Biochemist: A methionine lies amid aromatic rings and lysines at this site on a bacterial TerB family tellurite resistance protein. That protein is our target, and the design is a minibinder of 89 residues.

The target sequence: MGKHKNWSEKEFRAYLFLYAADSNFEYNAEEKSFIESKFDVKTLEAIKSETDNLNDFQRSKIITDYIKLKNIKQKKLDQMLDEIKEVYLADGRFDQYEQSIFKMLKKKMKAK

The starting binder: HLSKKEQVKLFARLAVIVAQAAANDGSPDKSKYYNKINAIVDAIEDDDVNEKLYATLELALKIIREAEVGQIAAAKADVAELVRKYNAL

Folding the sequences together gives this model.
């Protein structure tokens, strides 16, 4: 259990965007530009610093733990999912790999 | 009706089979492997979150992507890791 339990919703949104970008192998220029248009660089750097040493299990668990801890309602989670999809669309594509990763993220982002 | 532990083992085993097949398939068209992983994800109950299973499925997707983009050595190394994770369940 790390510092993510103290994250604001903005910090959690930043984490989700970074999570989506990382699942796409590397931060490409289009995804980076899009994410930096939504969040200030200091916030992104802080979230990266807190989470860069985590394994895939730990990274995934942050999402489900935060949603449960903050009791985030499904309407808000669906709004966050719509925003995350824009990360995958940033380079003008939403390929099968990205669609599959996004489908899994939708399963994780269920209220309760 | 499968128990939570039985479901994790079953879906993880299926993920291993799919990823191994994708890594050994020389075709760059990986659509059928993505579809098989998506079917596993669809079968997981919405309120049954299992982070180990999801981490396994994510590694399976990474392997399919590595094979799709021609990173065969990486795909095969990750298959070995996926098998180790499955055997530890």
């Amino acid at each position: 259990m790390g510092k993510h339990k103290n994250w604001s919703e903005k910090e959690f949104r930043a984490y989700l965007f970074l999570y989506a970008a990382d699942s796409n192998f590397e931060y490409n220029a289009e995804e980076k530009s899009f994410i930096e248009s939504k969040f200030d660089v200091k916030t992104l750097e802080a979230i990266k610093s807190e989470t860069d040493n985590l394994n895939d299990f730990q990274r995934s668990k942050i999402i489900t733990d935060y949603i449960k801890l903050k009791n985030i309602k499904q309407k808000k989670l669906d709004q966050m999912l719509d925003e995350i999809k824009e990360v995958y669309l940033a380079d003008g594509r939403f390929d099968q790999y990205e669609q599959s990763i996004f489908k899994m993220l939708k399963k994780k982002m269920k209220a309760k | 009706h499968l128990s939570k532990k039985e479901q994790v083992k079953l879906f993880a085993r299926l993920a291993v089979i799919v990823a191994q097949a994708a890594a050994n398939d020389g075709s760059p068209d990986k659509s059928k492997y993505y579809n098989k992983i998506n079917a596993i994800v669809d079968a997981i109950e919405d309120d049954d979150v299992n982070e180990k299973l999801y981490a396994t499925l994510e590694l399976a997707l990474k392997i399919i992507r590595e094979a799709e983009v021609g990173q065969i050595a990486a795909a095969k190394a990750d298959v070995a890791e996926l098998v180790r994770k499955y055997n530890a369940l």

Structural biologist: Every structure and binding effect we discuss is computed, not measured. Each variant is compared with the parent sequence, meaning the best design up to that point.

Biochemist: Take Y34T, in the binder's second helix, where the tyrosine rests against the target's Q96 and Y97. How does threonine fare?

Structural biologist: It is predicted to be severely damaging. T34 still reaches Q96 but loses Y97, and the hydrogen bond to Q96 passes from binder S31 to N35. The short side chain probably cannot cover the surface that the ring does.

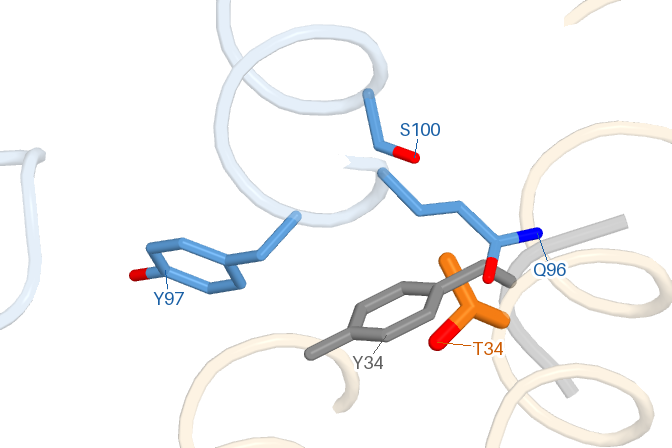
Y34T beside target Q96, Y97 and S100, with the old side chain gray, the new one orange and target residues blue. Throughout, dashed lines are the polar contacts of just the one model drawn; the text goes by what most predictions agree on, which may be fewer bonds.

Biochemist: And Y34K, which offers the same Q96 and Y97 a longer side chain?

Structural biologist: The calculation strongly disfavors it. The lysine has no reliable modelled placement, so contacts cannot explain the result. Taken together, the two replacements suggest that the aromatic ring matters, and Y34 stays.

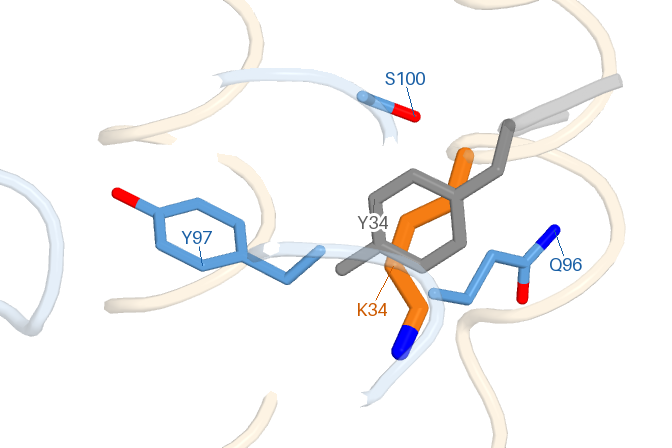
Y34K with target Q96, Y97 and S100.

Biochemist: In S31E+D46N, the second-helix serine starts out hydrogen-bonded to target Q96, and the loop aspartate forms a salt bridge with target K107. What happens?

Structural biologist: The pair is predicted to be tolerated, with no gain, so the parent sequence stands. E31 lies against Q96, and N46 hydrogen-bonds to K107. Both keep their partners, which may be why little changes.

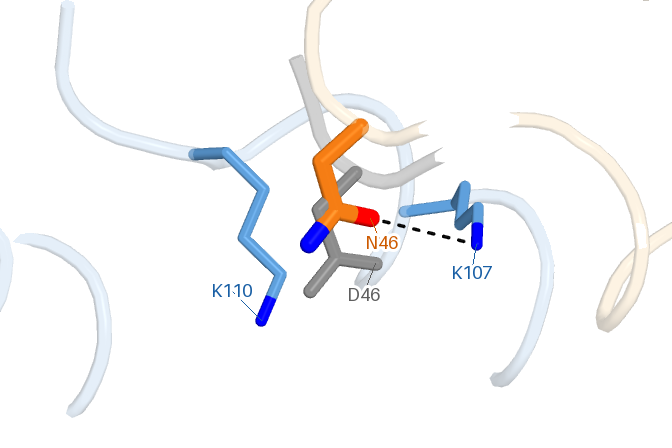
D46N near target K107 and K110.

Biochemist: K52, in the binder's third helix, leans on target F57. What about K52L?

Structural biologist: By the score it is level with the parent sequence. Leucine also contacts F57, presumably doing what the hydrocarbon part of the lysine already does.

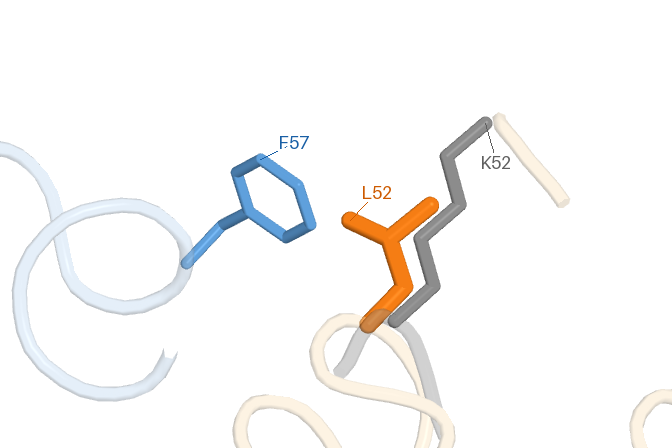
K52L next to target F57.

Biochemist: V41M+D46W changes a second-helix valine touching target K103, M104 and K107, along with the aspartate paired with K107. What does the added bulk do?

Structural biologist: Predicted binding hardly moves. M41 keeps K103 and M104, while W46 lies against K107. The salt bridge goes, as does binder I44's backbone hydrogen bond to K107, but hydrogen bonding to target Q96 grows. These changes may offset one another.

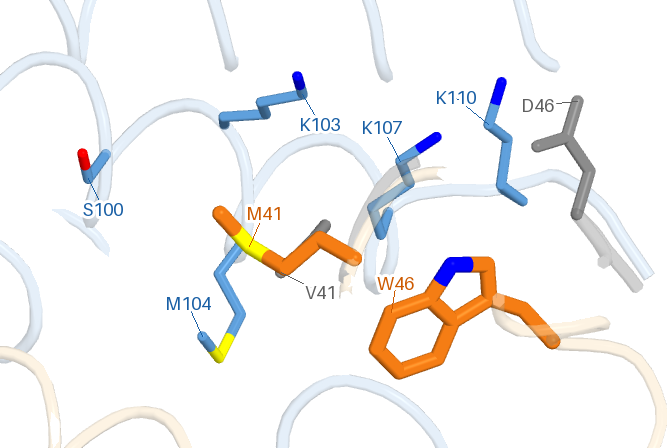
V41M+D46W with target S100, K103, M104, K107 and K110.

Biochemist: On the third helix, E51 contacts target F57 and K61 and hydrogen-bonds to T64, while A55 only grazes F57. How does E51K+A55T compare?

Structural biologist: The calculation has no real preference. T55 settles against target D56 and F57, but K51 gives up the glutamate's contacts and sits near the like charge of target K112. A gain could be masking a loss, though the pair cannot establish that.

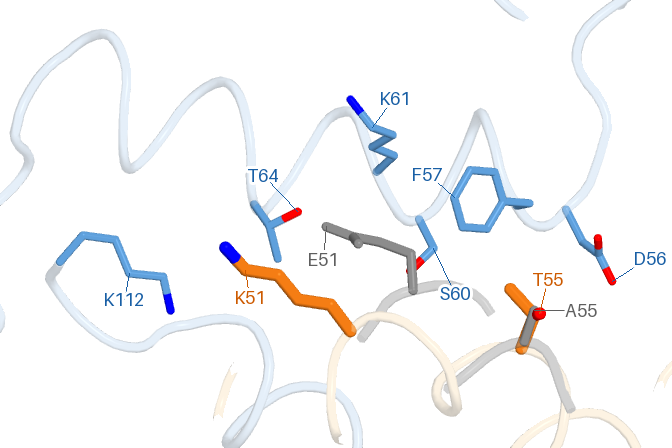
E51K+A55T with target D56, F57, K61, T64 and K112.

Biochemist: Back at the binder lysine that rests on target F57, what does K52T do?

Structural biologist: It is predicted to be tolerated. Threonine scarcely reaches F57, and since lysine, leucine and threonine fare alike, this contact seems to contribute little.

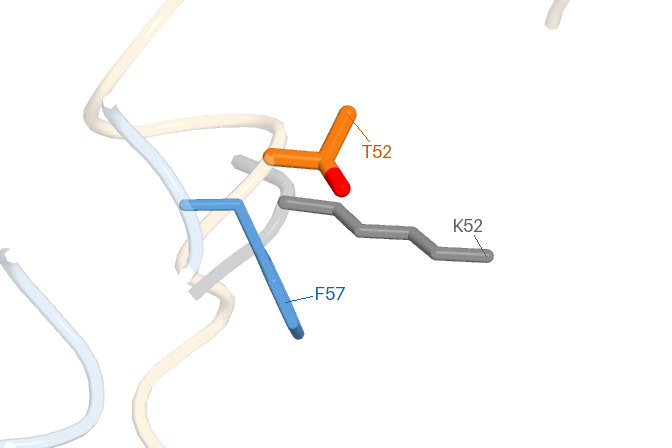
K52T beside target F57.

Biochemist: Binder K62, also in the third helix, just brushes target F25 and Y97. What about K62I?

Structural biologist: It is neither superior nor inferior by the score. Isoleucine makes only a glancing contact with Y97, so it probably buries little of its hydrophobic surface.

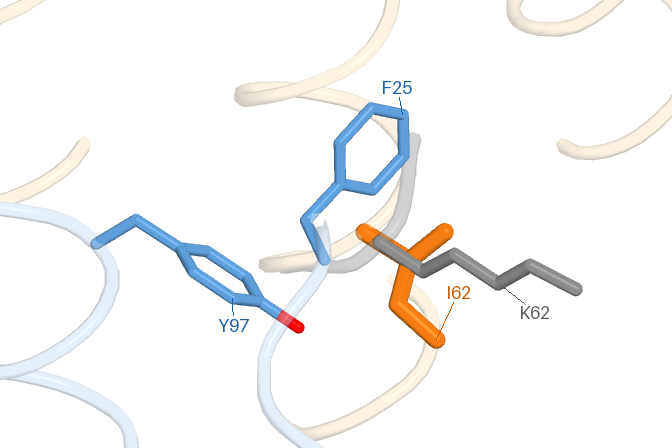
K62I with target F25 and Y97.

Biochemist: E51G removes the side chain that meets target F57, K61 and T64. What is the result?

Structural biologist: The mutation is predicted to be neutral. Glycine merely skims target F57 and S60, which suggests that the glutamate's contacts are dispensable. The starting design is still the parent sequence.

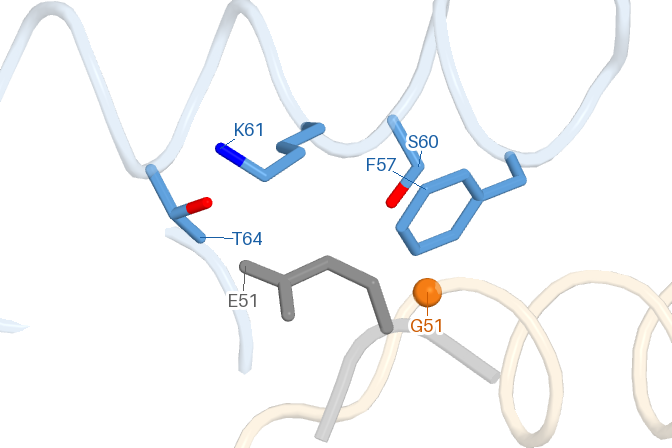
E51G with target F57, S60, K61 and T64.

Biochemist: Further along the third helix, R65 lies against target F25 and Y97 and forms a salt bridge with D95. How does R65K fare?

Structural biologist: It is predicted to strengthen binding, and this variant becomes the parent sequence. K65 keeps the same aromatic neighbors and the same salt bridge, so the contacts do not explain the gain. The slimmer lysine may simply fit more comfortably.

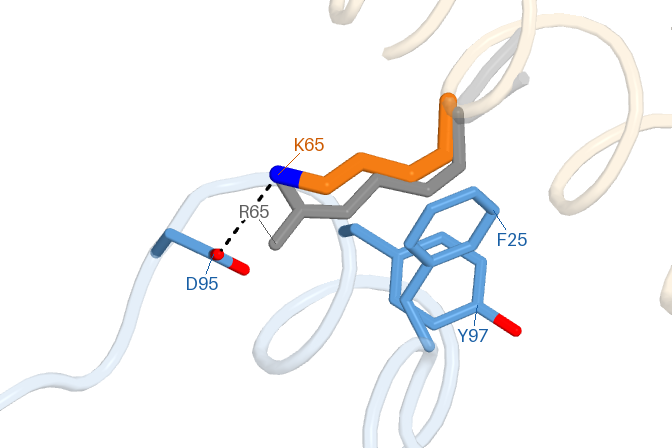
R65K among target F25, D95 and Y97.

Biochemist: D46E lengthens the loop residue that pairs with target K107. Does that matter?

Structural biologist: The score is essentially unchanged, and the mutation is not kept. E46 forms its salt bridge with target K110 instead. Exchanging one lysine partner for another looks like an even trade.

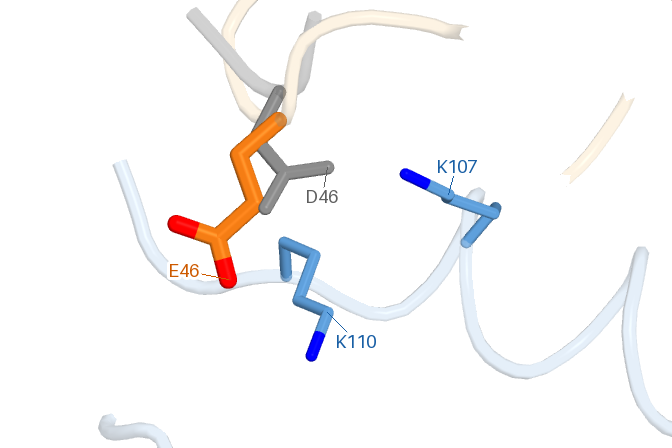
D46E with target K107 and K110.

Biochemist: N50, in the binder's third helix, has no consistent contact with the target. What does N50Y do?

Structural biologist: The calculation favors it, so it joins R65K in the parent sequence. Y50 hydrogen-bonds to the backbone of target M104 and lies against K107 and K108. Nearby, binder D47 gains a salt bridge with target K112, while binder D46 loses its own with K107. The tyrosine probably spans a gap that asparagine cannot, laying its ring along the lysines' hydrocarbon stems.

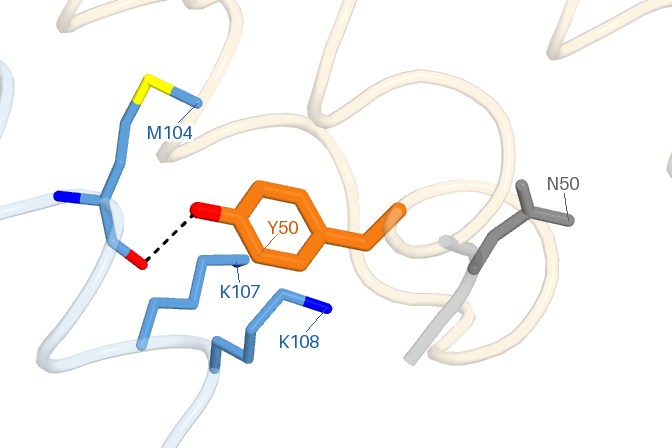
N50Y with target M104, K107 and K108.

Biochemist: In that parent sequence, binder A55 touches target D56, and binder E58 contacts target M104 and hydrogen-bonds to Y19 and S23. What about A55L+E58K, both in the third helix?

Structural biologist: The pair is predicted to be advantageous, and both mutations are carried forward. L55 covers target D56 and F57. K58 loses the bond to Y19, keeps the one to S23, and fits against target S23, I101 and M104. Binder K62 also comes to rest on target F25. Fuller nonpolar packing is a plausible reason, but neither mutation appears alone, so the credit cannot be divided.

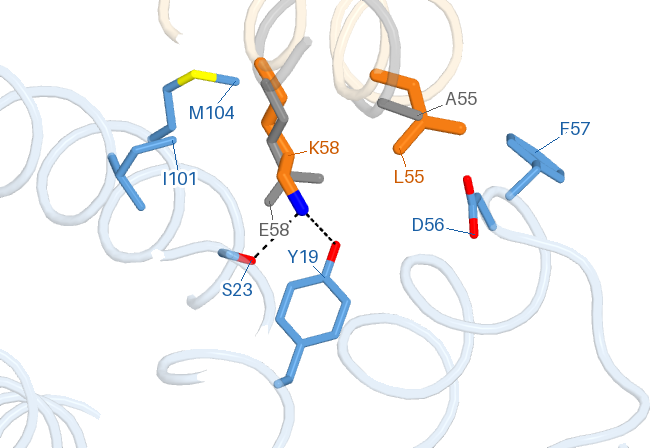
A55L+E58K with target Y19, S23, D56, F57, I101 and M104.

Biochemist: With binder K62 now on target F25, what does K62Q do?

Structural biologist: It is predicted to be tolerated, without benefit. Glutamine only grazes target F25 and Y97, so the lysine's contact appears to be a minor one.

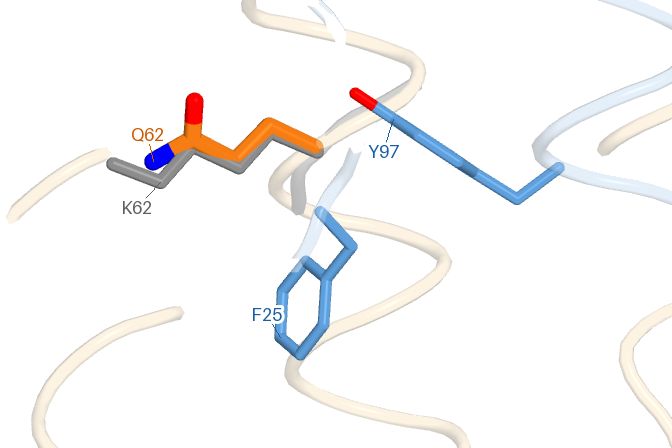
K62Q near target F25 and Y97.

Biochemist: The binder's L61, in the third helix, nestles among target Y97, S100, I101 and M104. How does L61K compare?

Structural biologist: It is inferior by the score, and leucine stays. The lysine keeps those neighbors and even adds hydrogen bonding to S100, including its backbone, while binder K58 loses contact with M104. Burying a charge in this largely nonpolar patch probably costs more than the hydrogen bonds return.

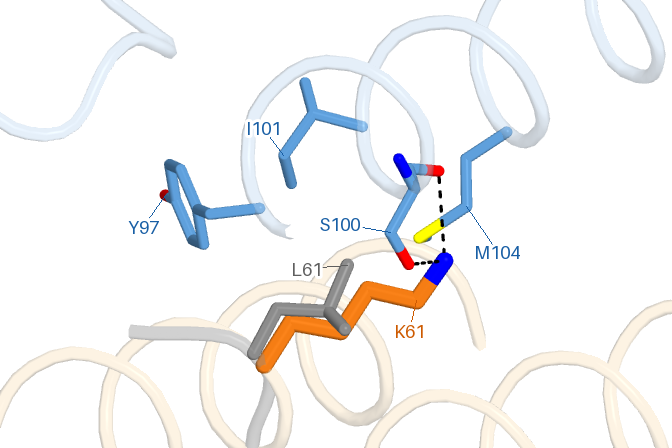
L61K among target Y97, S100, I101 and M104.

Biochemist: Consider V41T+Q71N. Binder V41 now touches target M104 and K107, with a backbone hydrogen bond to K107, and Q71, in a binder loop, rests on target F25.

Structural biologist: The calculation rates it about equal to the parent sequence, which is retained. T41 keeps its interactions with K107 but leaves M104, and N71 has no lasting target contact. The lost contacts seem to be peripheral.

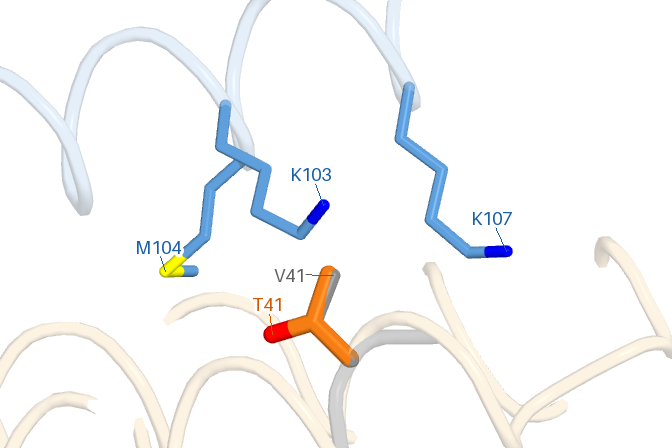
V41T with target K103, M104 and K107.

Biochemist: Binder Y50 lies against target M104, K107 and K108 and hydrogen-bonds to the M104 backbone. What happens with Y50E, which puts an acid beside those lysines?

Structural biologist: It is predicted to weaken binding, so tyrosine stays. E50 contacts K108 and forms a salt bridge with it, but loses the backbone hydrogen bond and the packing against M104 and K107. The charge pair apparently cannot replace what the tyrosine provides.

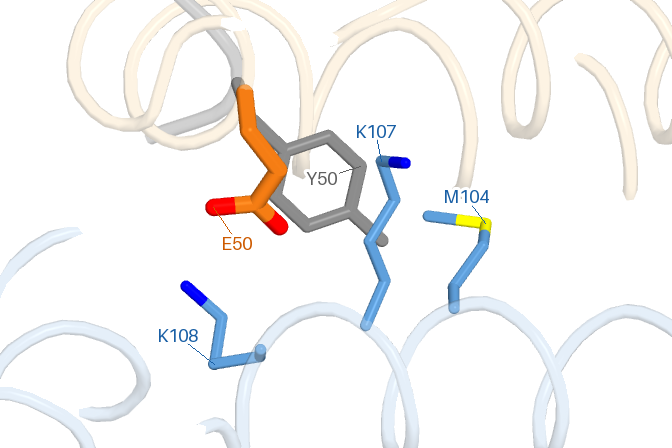
Y50E with target M104, K107 and K108.

Biochemist: Which design ranks highest overall?

Structural biologist: The one carrying N50Y+A55L+E58K+R65K. It is far superior to the starting design by the score, and its interface is predicted with confidence.

Its sequence: HLSKKEQVKLFARLAVIVAQAAANDGSPDKSKYYNKINAIVDAIEDDDVYEKLYLTLKLALKIIKEAEVGQIAAAKADVAELVRKYNAL

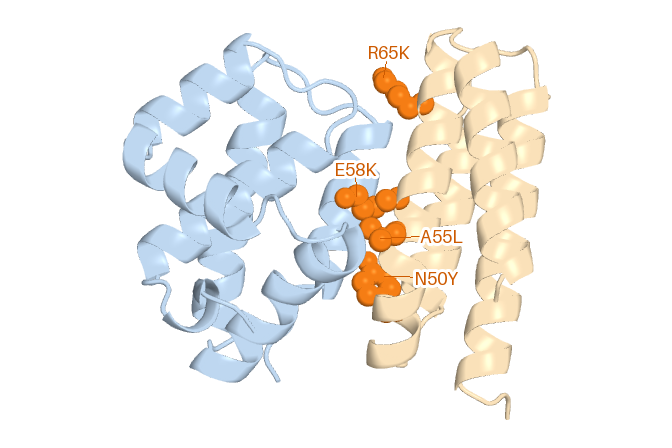
The whole final complex, with the target pale blue, the binder pale orange and side chains that differ from the start as orange spheres.

Biochemist: So what does this target want from a binder?

Structural biologist: The predictions favor two helices covering the target surface from Q96 to K108, with M104 near the center. Three binder positions stand out. Position 34 favors tyrosine against target Q96 and Y97. Position 50 favors a tyrosine that reaches the target's M104 backbone and lies along K107 and K108. Position 61 favors a nonpolar side chain, here leucine, among target Y97, I101 and M104.

Around those, the calculation prefers lysine to arginine at binder position 65, beside target F25, D95 and Y97. It also favors leucine at 55 together with lysine at 58, the former on target D56 and F57 and the latter by S23, I101 and M104. Binder positions 31, 41, 46, 51, 52, 62 and 71 accept the replacements tried, although some appear only in pairs.

The predictions argue against trading tyrosine for threonine or lysine at 34, or for glutamate at 50, and against putting lysine at 61. On this surface, a new salt bridge or hydrogen bond is not expected to make up for losing a well-placed ring or burying a charge.